A nanobody against the DNA-binding protein HU-alpha

One glutamate stood out on the target, HU-alpha from Pseudomonadota. It lay on a helix among other acidic residues, and the starting nanobody met it with hydrogen bonding, charge pairing and nonpolar packing at once. Structures and outcomes alike came from calculation, with nothing measured in the laboratory.

Target sequence: MNKQQLIEIIAEENEITKDMATRTLNTMIRSIMTSVKNGEPVVLVGFGTFRQVKRKARVICNPHTGEKLELKPRSVPKFVPGTLFKQIVDEQNS

Starting nanobody: QVQLQESGGGLVQPGGSLRLSCAASGTDLRGNLMGWYRQAPGKERELVASIFYPDNTRYAESVEGRFTISRDNVKNTLYLQMNSLKPEDTAMYYCRDFIKRSWGQGTQVTVSS

Here is the predicted structure of the unmutated complex.
């Protein structure tokens, strides 16, 4: 399923225009990304949590030259699925 | 292959009740966004009700309080309980799987004195 197909489902089930469904979905996506960028998790009960995970700076040795290399710290987004989502996907609970 | 088969339609007097059934195969209704649509002669098909797991339900304003959508996960069957039926409820009723984009063949409901 791609973004356009998802928009069509939203528009159909909510009886709204595709244009309105598009704007709504874009606002949701942008809000999640901005909140996670700012280090504030987005918690959607039953679905999951979008959050930031930080990776520490590291020093590694260059195996070719023996030189020490510094790996920069990184922040990455992460999604942690909620219980309801896990249950729906699990065939044993179907 | 998803197959949806509606049943339970018929002729009923105003104020009467019917329960529609939609038997599904090739899909598990538990995890799906499912719905009932209706189409009266000369009108567009319209959403009547939808359901998502566990009991997230939604109704058209014209049927709220009179109709109840539900499902039986053991029988893999979607239901529409229709109470206090009105002549305006006369239509062909269709089962919908929104994700698989599947329709049933429909069952006719006719409300007339």

That glutamate was Glu13, numbering sequentially along each chain without an antibody scheme. The site also included the target's Glu8 and Glu12, and a hydrophobic patch formed by its helical Leu84 and Ile88. Each variant was made from the running best, initially the starting nanobody, and compared with it. All substitutions were in the binder.

The first variant was Phe52Tyr/Phe98Lys/Arg101Lys. In CDR2, Phe52 had packed against target Ile88; in CDR3, Phe98 had rested on target Glu12 and Glu13, and Arg101 had formed a salt bridge with target Glu8. Predicted affinity fell, and no reliable binding mode emerged. Lysine might have seemed suited to an acidic helix, but it offers neither a ring's flat face nor arginine's broad hydrogen-bonding group. No single substitution could be blamed.

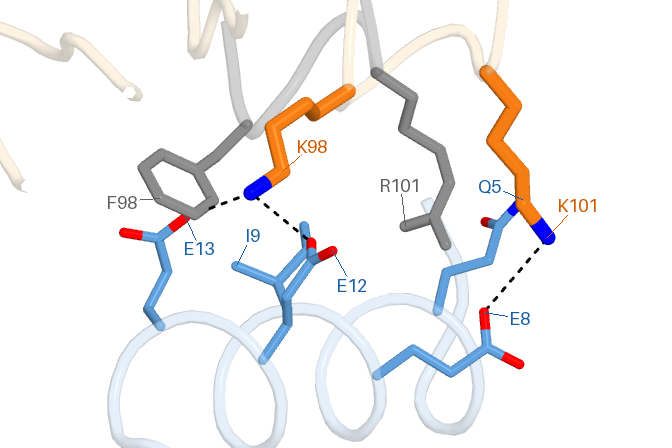
Phe98Lys and Arg101Lys near target Glu8, Glu12 and Glu13, with old side chains gray, new ones orange and target residues blue. The close-ups each come from a single predicted structure, whose polar contacts are dashed; the text goes by what most predictions agree on, which may be fewer bonds.

Next came Arg30Lys/Gly31Thr/Pro54Lys. In CDR1, Arg30 had lain against target Asn93 and Gly31 had grazed Ile88, while Pro54 in CDR2 had packed on target Leu84. The variant came out ahead in the prediction and became the running best. Lys30 formed a salt bridge with target Glu91, Thr31 packed on Ile88 and Glu91, and Lys54 kept the Leu84 contact. Elsewhere, binder Leu47 gained target Glu13 and Glu15, and binder Tyr53 gained Gln87. The charge pair and added packing probably helped, though their shares were unknown.

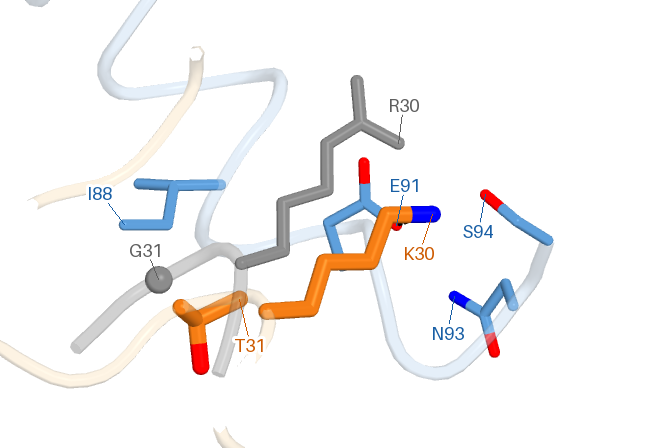
Arg30Lys and Gly31Thr beside target Ile88, Glu91 and Asn93.

Ser50Phe/Phe52Ala/Ile99Phe altered the CDR2 serine that hydrogen-bonded to target Glu13, the ring on target Ile88, and a CDR3 residue that brushed target Met1 and Ile9. Predicted affinity fell sharply, leaving the complex uncertain. Phenylalanine cannot replace a hydroxyl's hydrogen bond and alanine covers little hydrophobic surface, so either loss could have contributed.

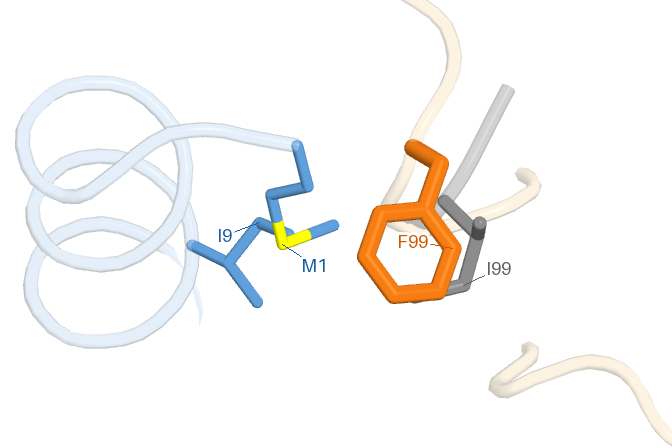
Ile99Phe, laid onto the earlier pose, near target Met1 and Ile9.

Phe52Trp changed only the ring that sat on target Ile88. Predicted affinity rose, and the substitution was carried forward. Trp52 reached both Leu84 and Ile88, and binder Lys54 gained a hydrogen bond to target Gln87. The larger indole presumably covered the hydrophobic patch more completely.

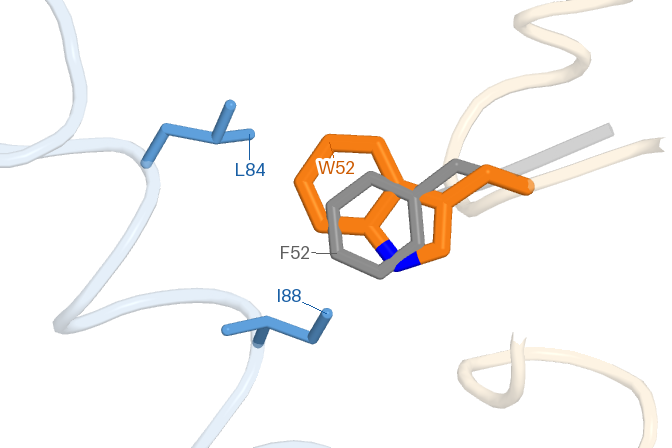
Phe52Trp with target Leu84 and Ile88.

Asp28Ile replaced a CDR1 aspartate that made only glancing contact with target Gln92. This variant came out far behind in the prediction and could not be placed reliably on the target. So slight a contact did not explain the result; the aspartate may have helped shape its own loop.

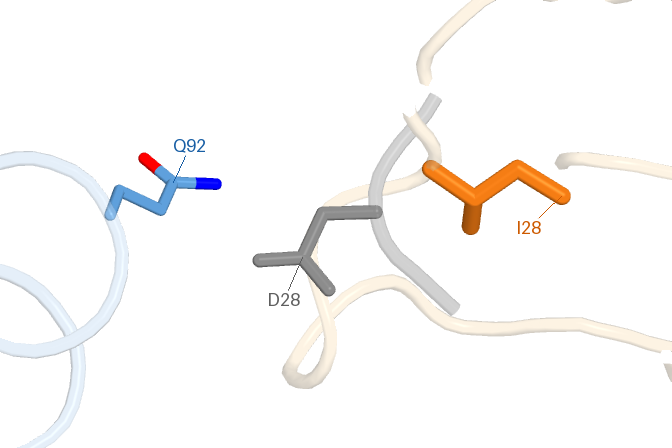
Asp28Ile, overlaid on the earlier pose, beside target Gln92.

In Tyr53Leu/Arg101Val, the CDR2 tyrosine had packed against target Leu84, Ile88 and Glu91, and the arginine had touched target Gln5 while pairing with Glu8. A large fall in predicted affinity followed, with no dependable pose. Removing a broad ring and a salt bridge together probably weakened both the hydrophobic and the acidic parts of the interface.

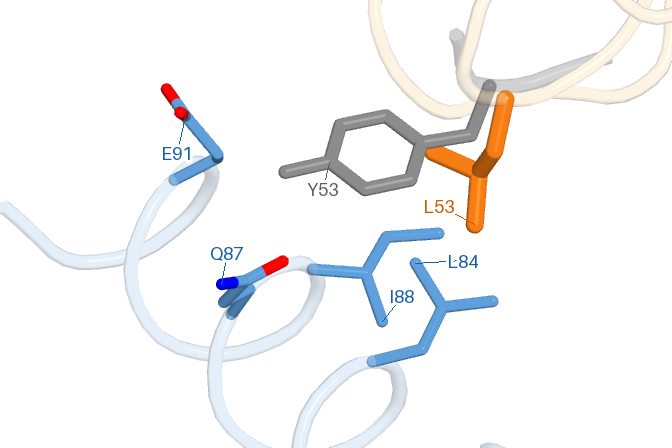
Tyr53Leu, shown on the earlier pose, among target Leu84, Gln87, Ile88 and Glu91.

The next variant was Lys30Leu/Arg58Trp/Ile99Leu. Lys30 had paired with target Glu91, Arg58 in CDR2 had paired with Glu13 and hydrogen-bonded to Asn14, and Ile99 had skimmed Met1 and Ile9. The prediction put it far behind, and its placement was unresolved. Two positive charges facing glutamates had been removed, a likelier cause than the mild exchange at position 99.

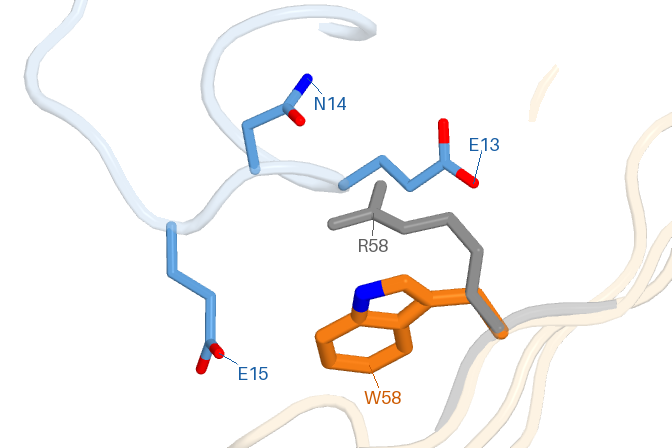
Arg58Trp, placed on the earlier pose, near target Glu13, Asn14 and Glu15.

Asn56Phe put a ring at a CDR2 position that had no consistent contact with the target. Predicted affinity hardly moved, so the running best stayed as it was. Phe56 only brushed target Leu84, and the hydrogen bond from binder Lys54 to target Gln87 disappeared. The ring apparently buried too little surface to give a net gain.

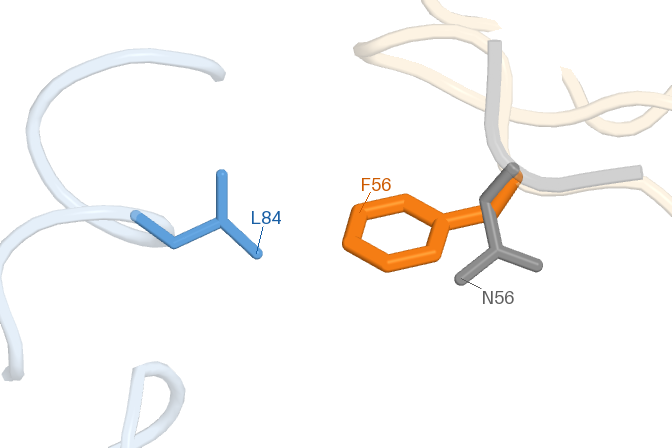
Asn56Phe beside target Leu84.

Ser50Arg/Ile99Asn again changed the serine bonded to target Glu13 and the isoleucine lying loosely by target Met1 and Ile9. Predicted affinity dropped steeply, and no convincing complex formed. Arginine complements glutamate in charge, but it may not have fitted where serine did. The polar replacement at position 99 could also have mattered.

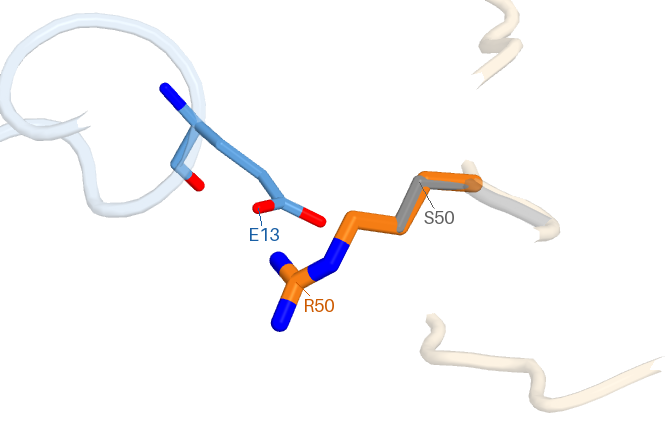
Ser50Arg, laid onto the earlier pose, with target Glu13.

With Thr31Ile/Arg58His, the threonine had packed on target Ile88 and Glu91, and the arginine had engaged target Glu13 and Asn14. The pair came out far behind in the prediction. Ile31 kept only Glu91, His58 made no lasting contact, and binder Trp52 and Lys54 both lost target Leu84. Histidine, shorter and mostly uncharged, probably could not stand in for arginine, although Ile31 may also have disturbed the fit.

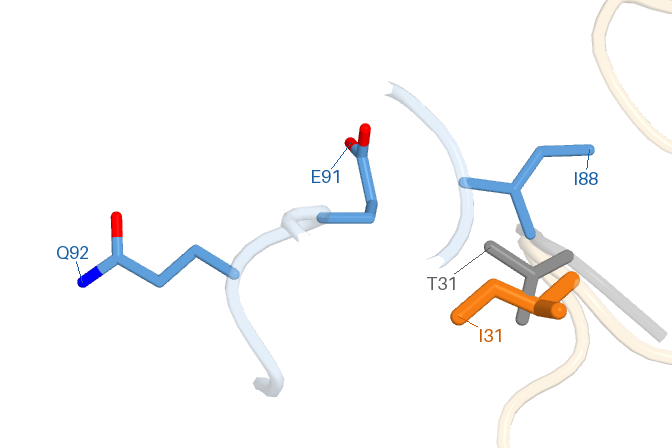
Thr31Ile near target Ile88, Glu91 and Gln92.

Leu29Ile/Asn32Ser changed CDR1 residues that had no steady hold on the target. Predicted affinity rose, making this the running best. Neither new residue made a steady contact either, so the contacts offered no explanation. An indirect effect on loop shape was possible.

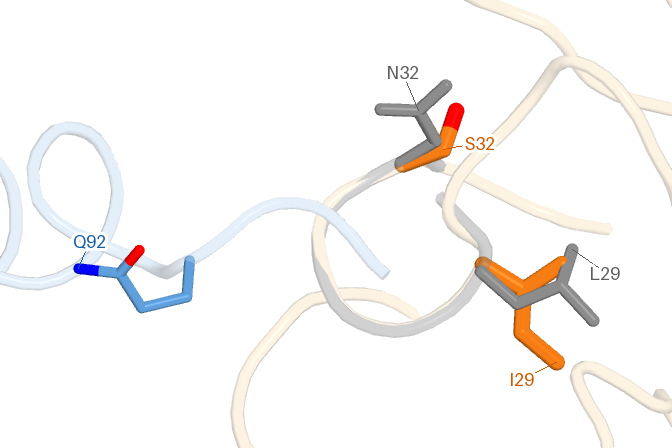
Leu29Ile and Asn32Ser, with target Gln92.

Ser50Thr/Trp52Ile/Arg101Leu involved the hydrogen bond to target Glu13, the indole over Leu84 and Ile88, and the salt bridge to Glu8. The prediction showed a large fall in affinity and gave no trustworthy pose. Threonine retained a hydroxyl, but isoleucine offered less surface than tryptophan and leucine had no charge. Those losses could have sufficed, so the effect of threonine remained unknown.

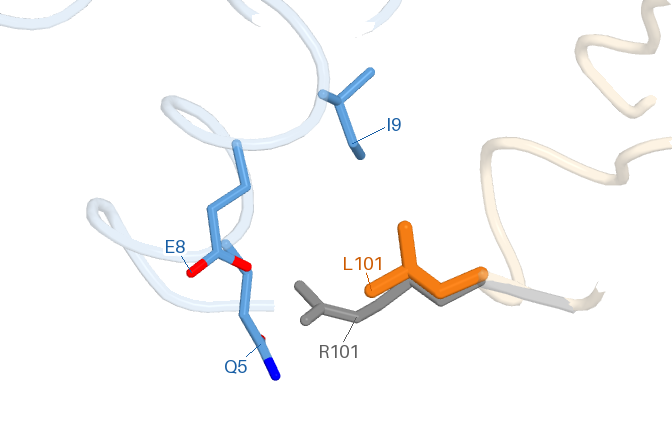
Arg101Leu, overlaid on the earlier pose, near target Gln5, Glu8 and Ile9.

Asp28Tyr returned to the CDR1 aspartate, which now lightly touched target Asn93. It finished far behind in the prediction, without a settled binding mode. As with isoleucine, the contacts did not account for this. Both results were consistent with a need for a small or charged side chain in this loop.

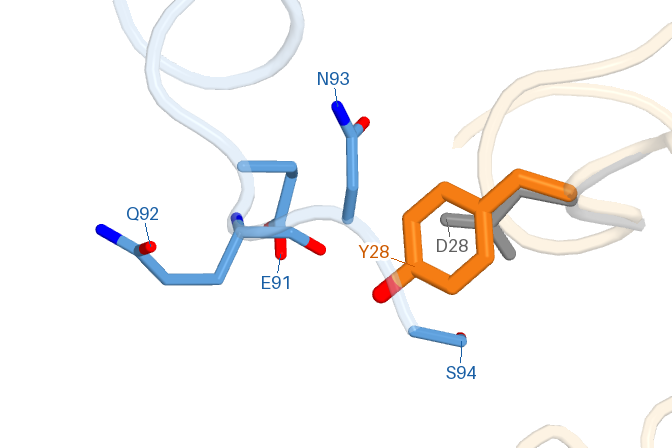
Asp28Tyr, shown on the earlier pose, near target Glu91, Gln92, Asn93 and Ser94.

Leu33Tyr enlarged a CDR1 side chain that packed against target Glu13. Predicted affinity fell heavily, and the binder's position became uncertain. Leucine probably fitted snugly against the glutamate's carbon chain, leaving too little room for a long, rigid ring.

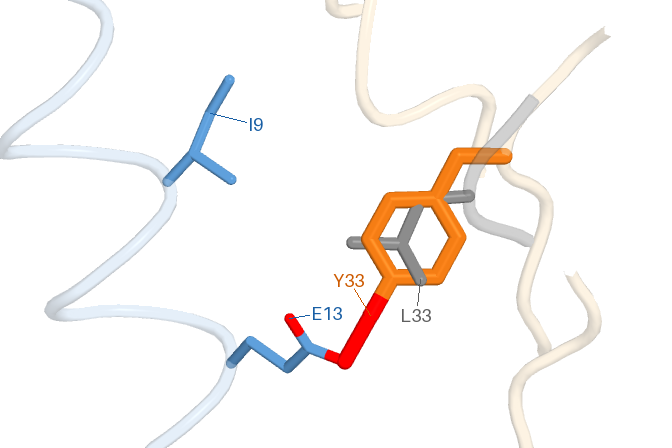
Leu33Tyr with target Ile9 and Glu13.

Arg96Thr replaced the CDR3 arginine that formed a salt bridge with target Glu12. The variant came out far behind in the prediction, with no credible pose. Threonine has neither the reach nor the charge of arginine, and since it was the only change, the result suggested that this salt bridge anchored the interface.

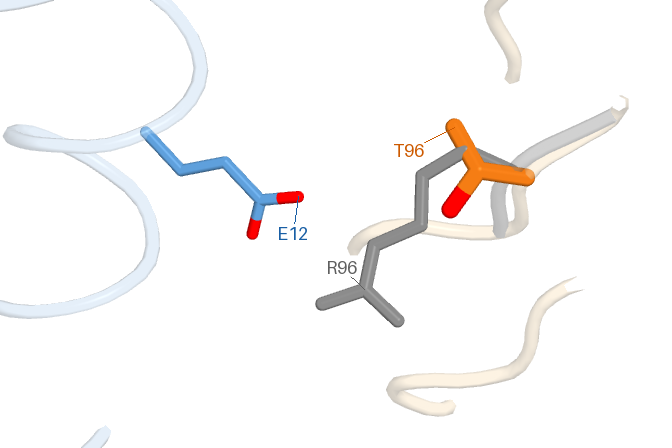
Arg96Thr, placed on the earlier pose, beside target Glu12.

Phe98Leu exchanged the ring lying across target Ile9, Glu12 and Glu13 for a smaller hydrophobe. Predicted affinity was essentially unchanged, and Phe98 was retained. Leu98 packed only on Glu13, while binder Glu46 came close to the like-charged target Glu15. Partial nonpolar cover was apparently enough here.

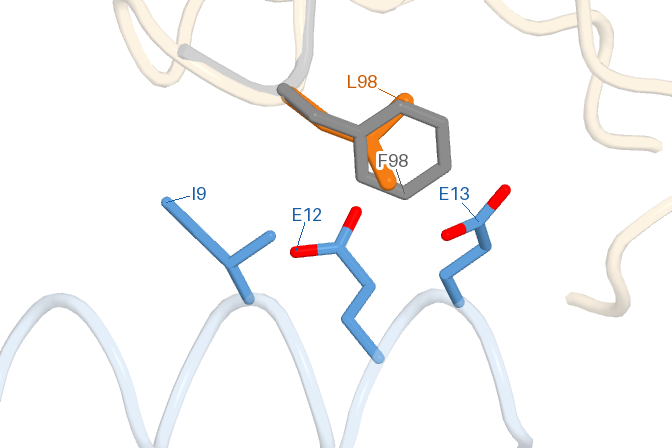
Phe98Leu with target Ile9, Glu12 and Glu13.

Ser50Asp/Arg58Tyr changed the serine bonded to target Glu13 and the arginine, which in this running best retained its hydrogen bond to target Asn14. Predicted affinity fell a long way, and no pose could be assigned with confidence. Adding a negative charge and removing a positive one beside the acidic helix plausibly caused repulsion.

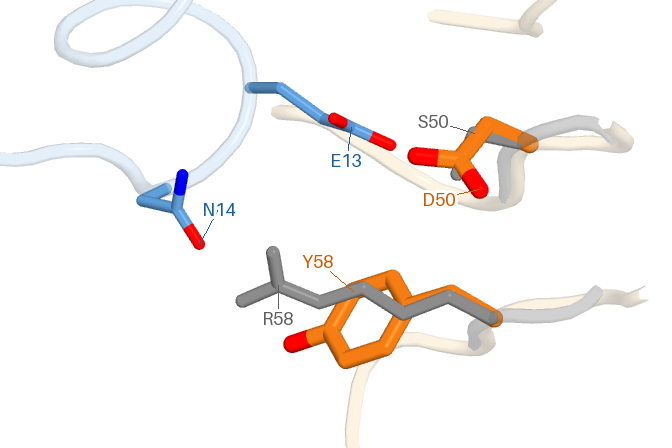
Ser50Asp and Arg58Tyr, laid onto the earlier pose, near target Glu13 and Asn14.

The best design overall was Leu29Ile/Arg30Lys/Gly31Thr/Asn32Ser/Phe52Trp/Pro54Lys. It came out far ahead of the starting nanobody in the prediction, and its interface was modelled with confidence.

Final nanobody: QVQLQESGGGLVQPGGSLRLSCAASGTDIKTSLMGWYRQAPGKERELVASIWYKDNTRYAESVEGRFTISRDNVKNTLYLQMNSLKPEDTAMYYCRDFIKRSWGQGTQVTVSS

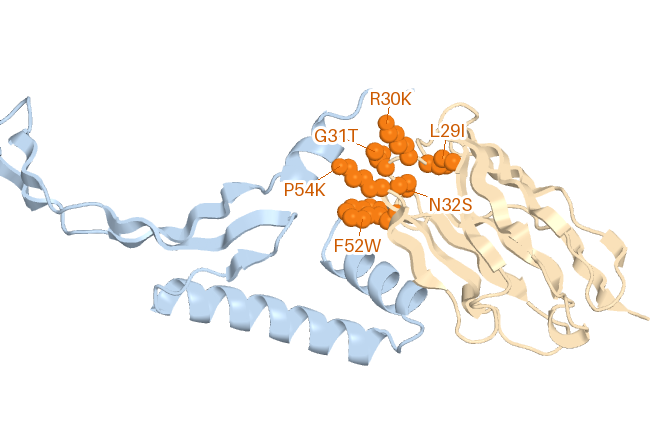
The final complex, with the target pale blue, the binder pale orange and side chains that differ from the start as orange spheres.

Along the target's acidic helix, the predictions favored long positive side chains and small hydrogen-bond donors. Binder Arg96 paired with Glu12 and Arg101 with Glu8, while Ser50 bonded to Glu13 and Arg58 to Asn14. Of these, only Arg96 was tested alone. Nonpolar cover for Glu13 came from binder Leu33 and from phenylalanine or leucine at position 98. The framework contributed too, with Tyr37 bonding to the target's backbone at Glu12 and Leu47 packing on Glu13 and Glu15.

Over target Leu84 and Ile88, the predictions favored broad aromatic side chains, binder Trp52 and Tyr53, with the clearest evidence for the tryptophan. Around that patch, binder Thr31 added packing, Lys30 paired with target Glu91, and Lys54 bonded to target Gln87. The predictions argued against removing the positive charges facing glutamates, shrinking the rings on the patch, putting bulk at position 33 or bulk or charge at 50, and replacing Asp28 with a large hydrophobic residue, even though it scarcely met the target.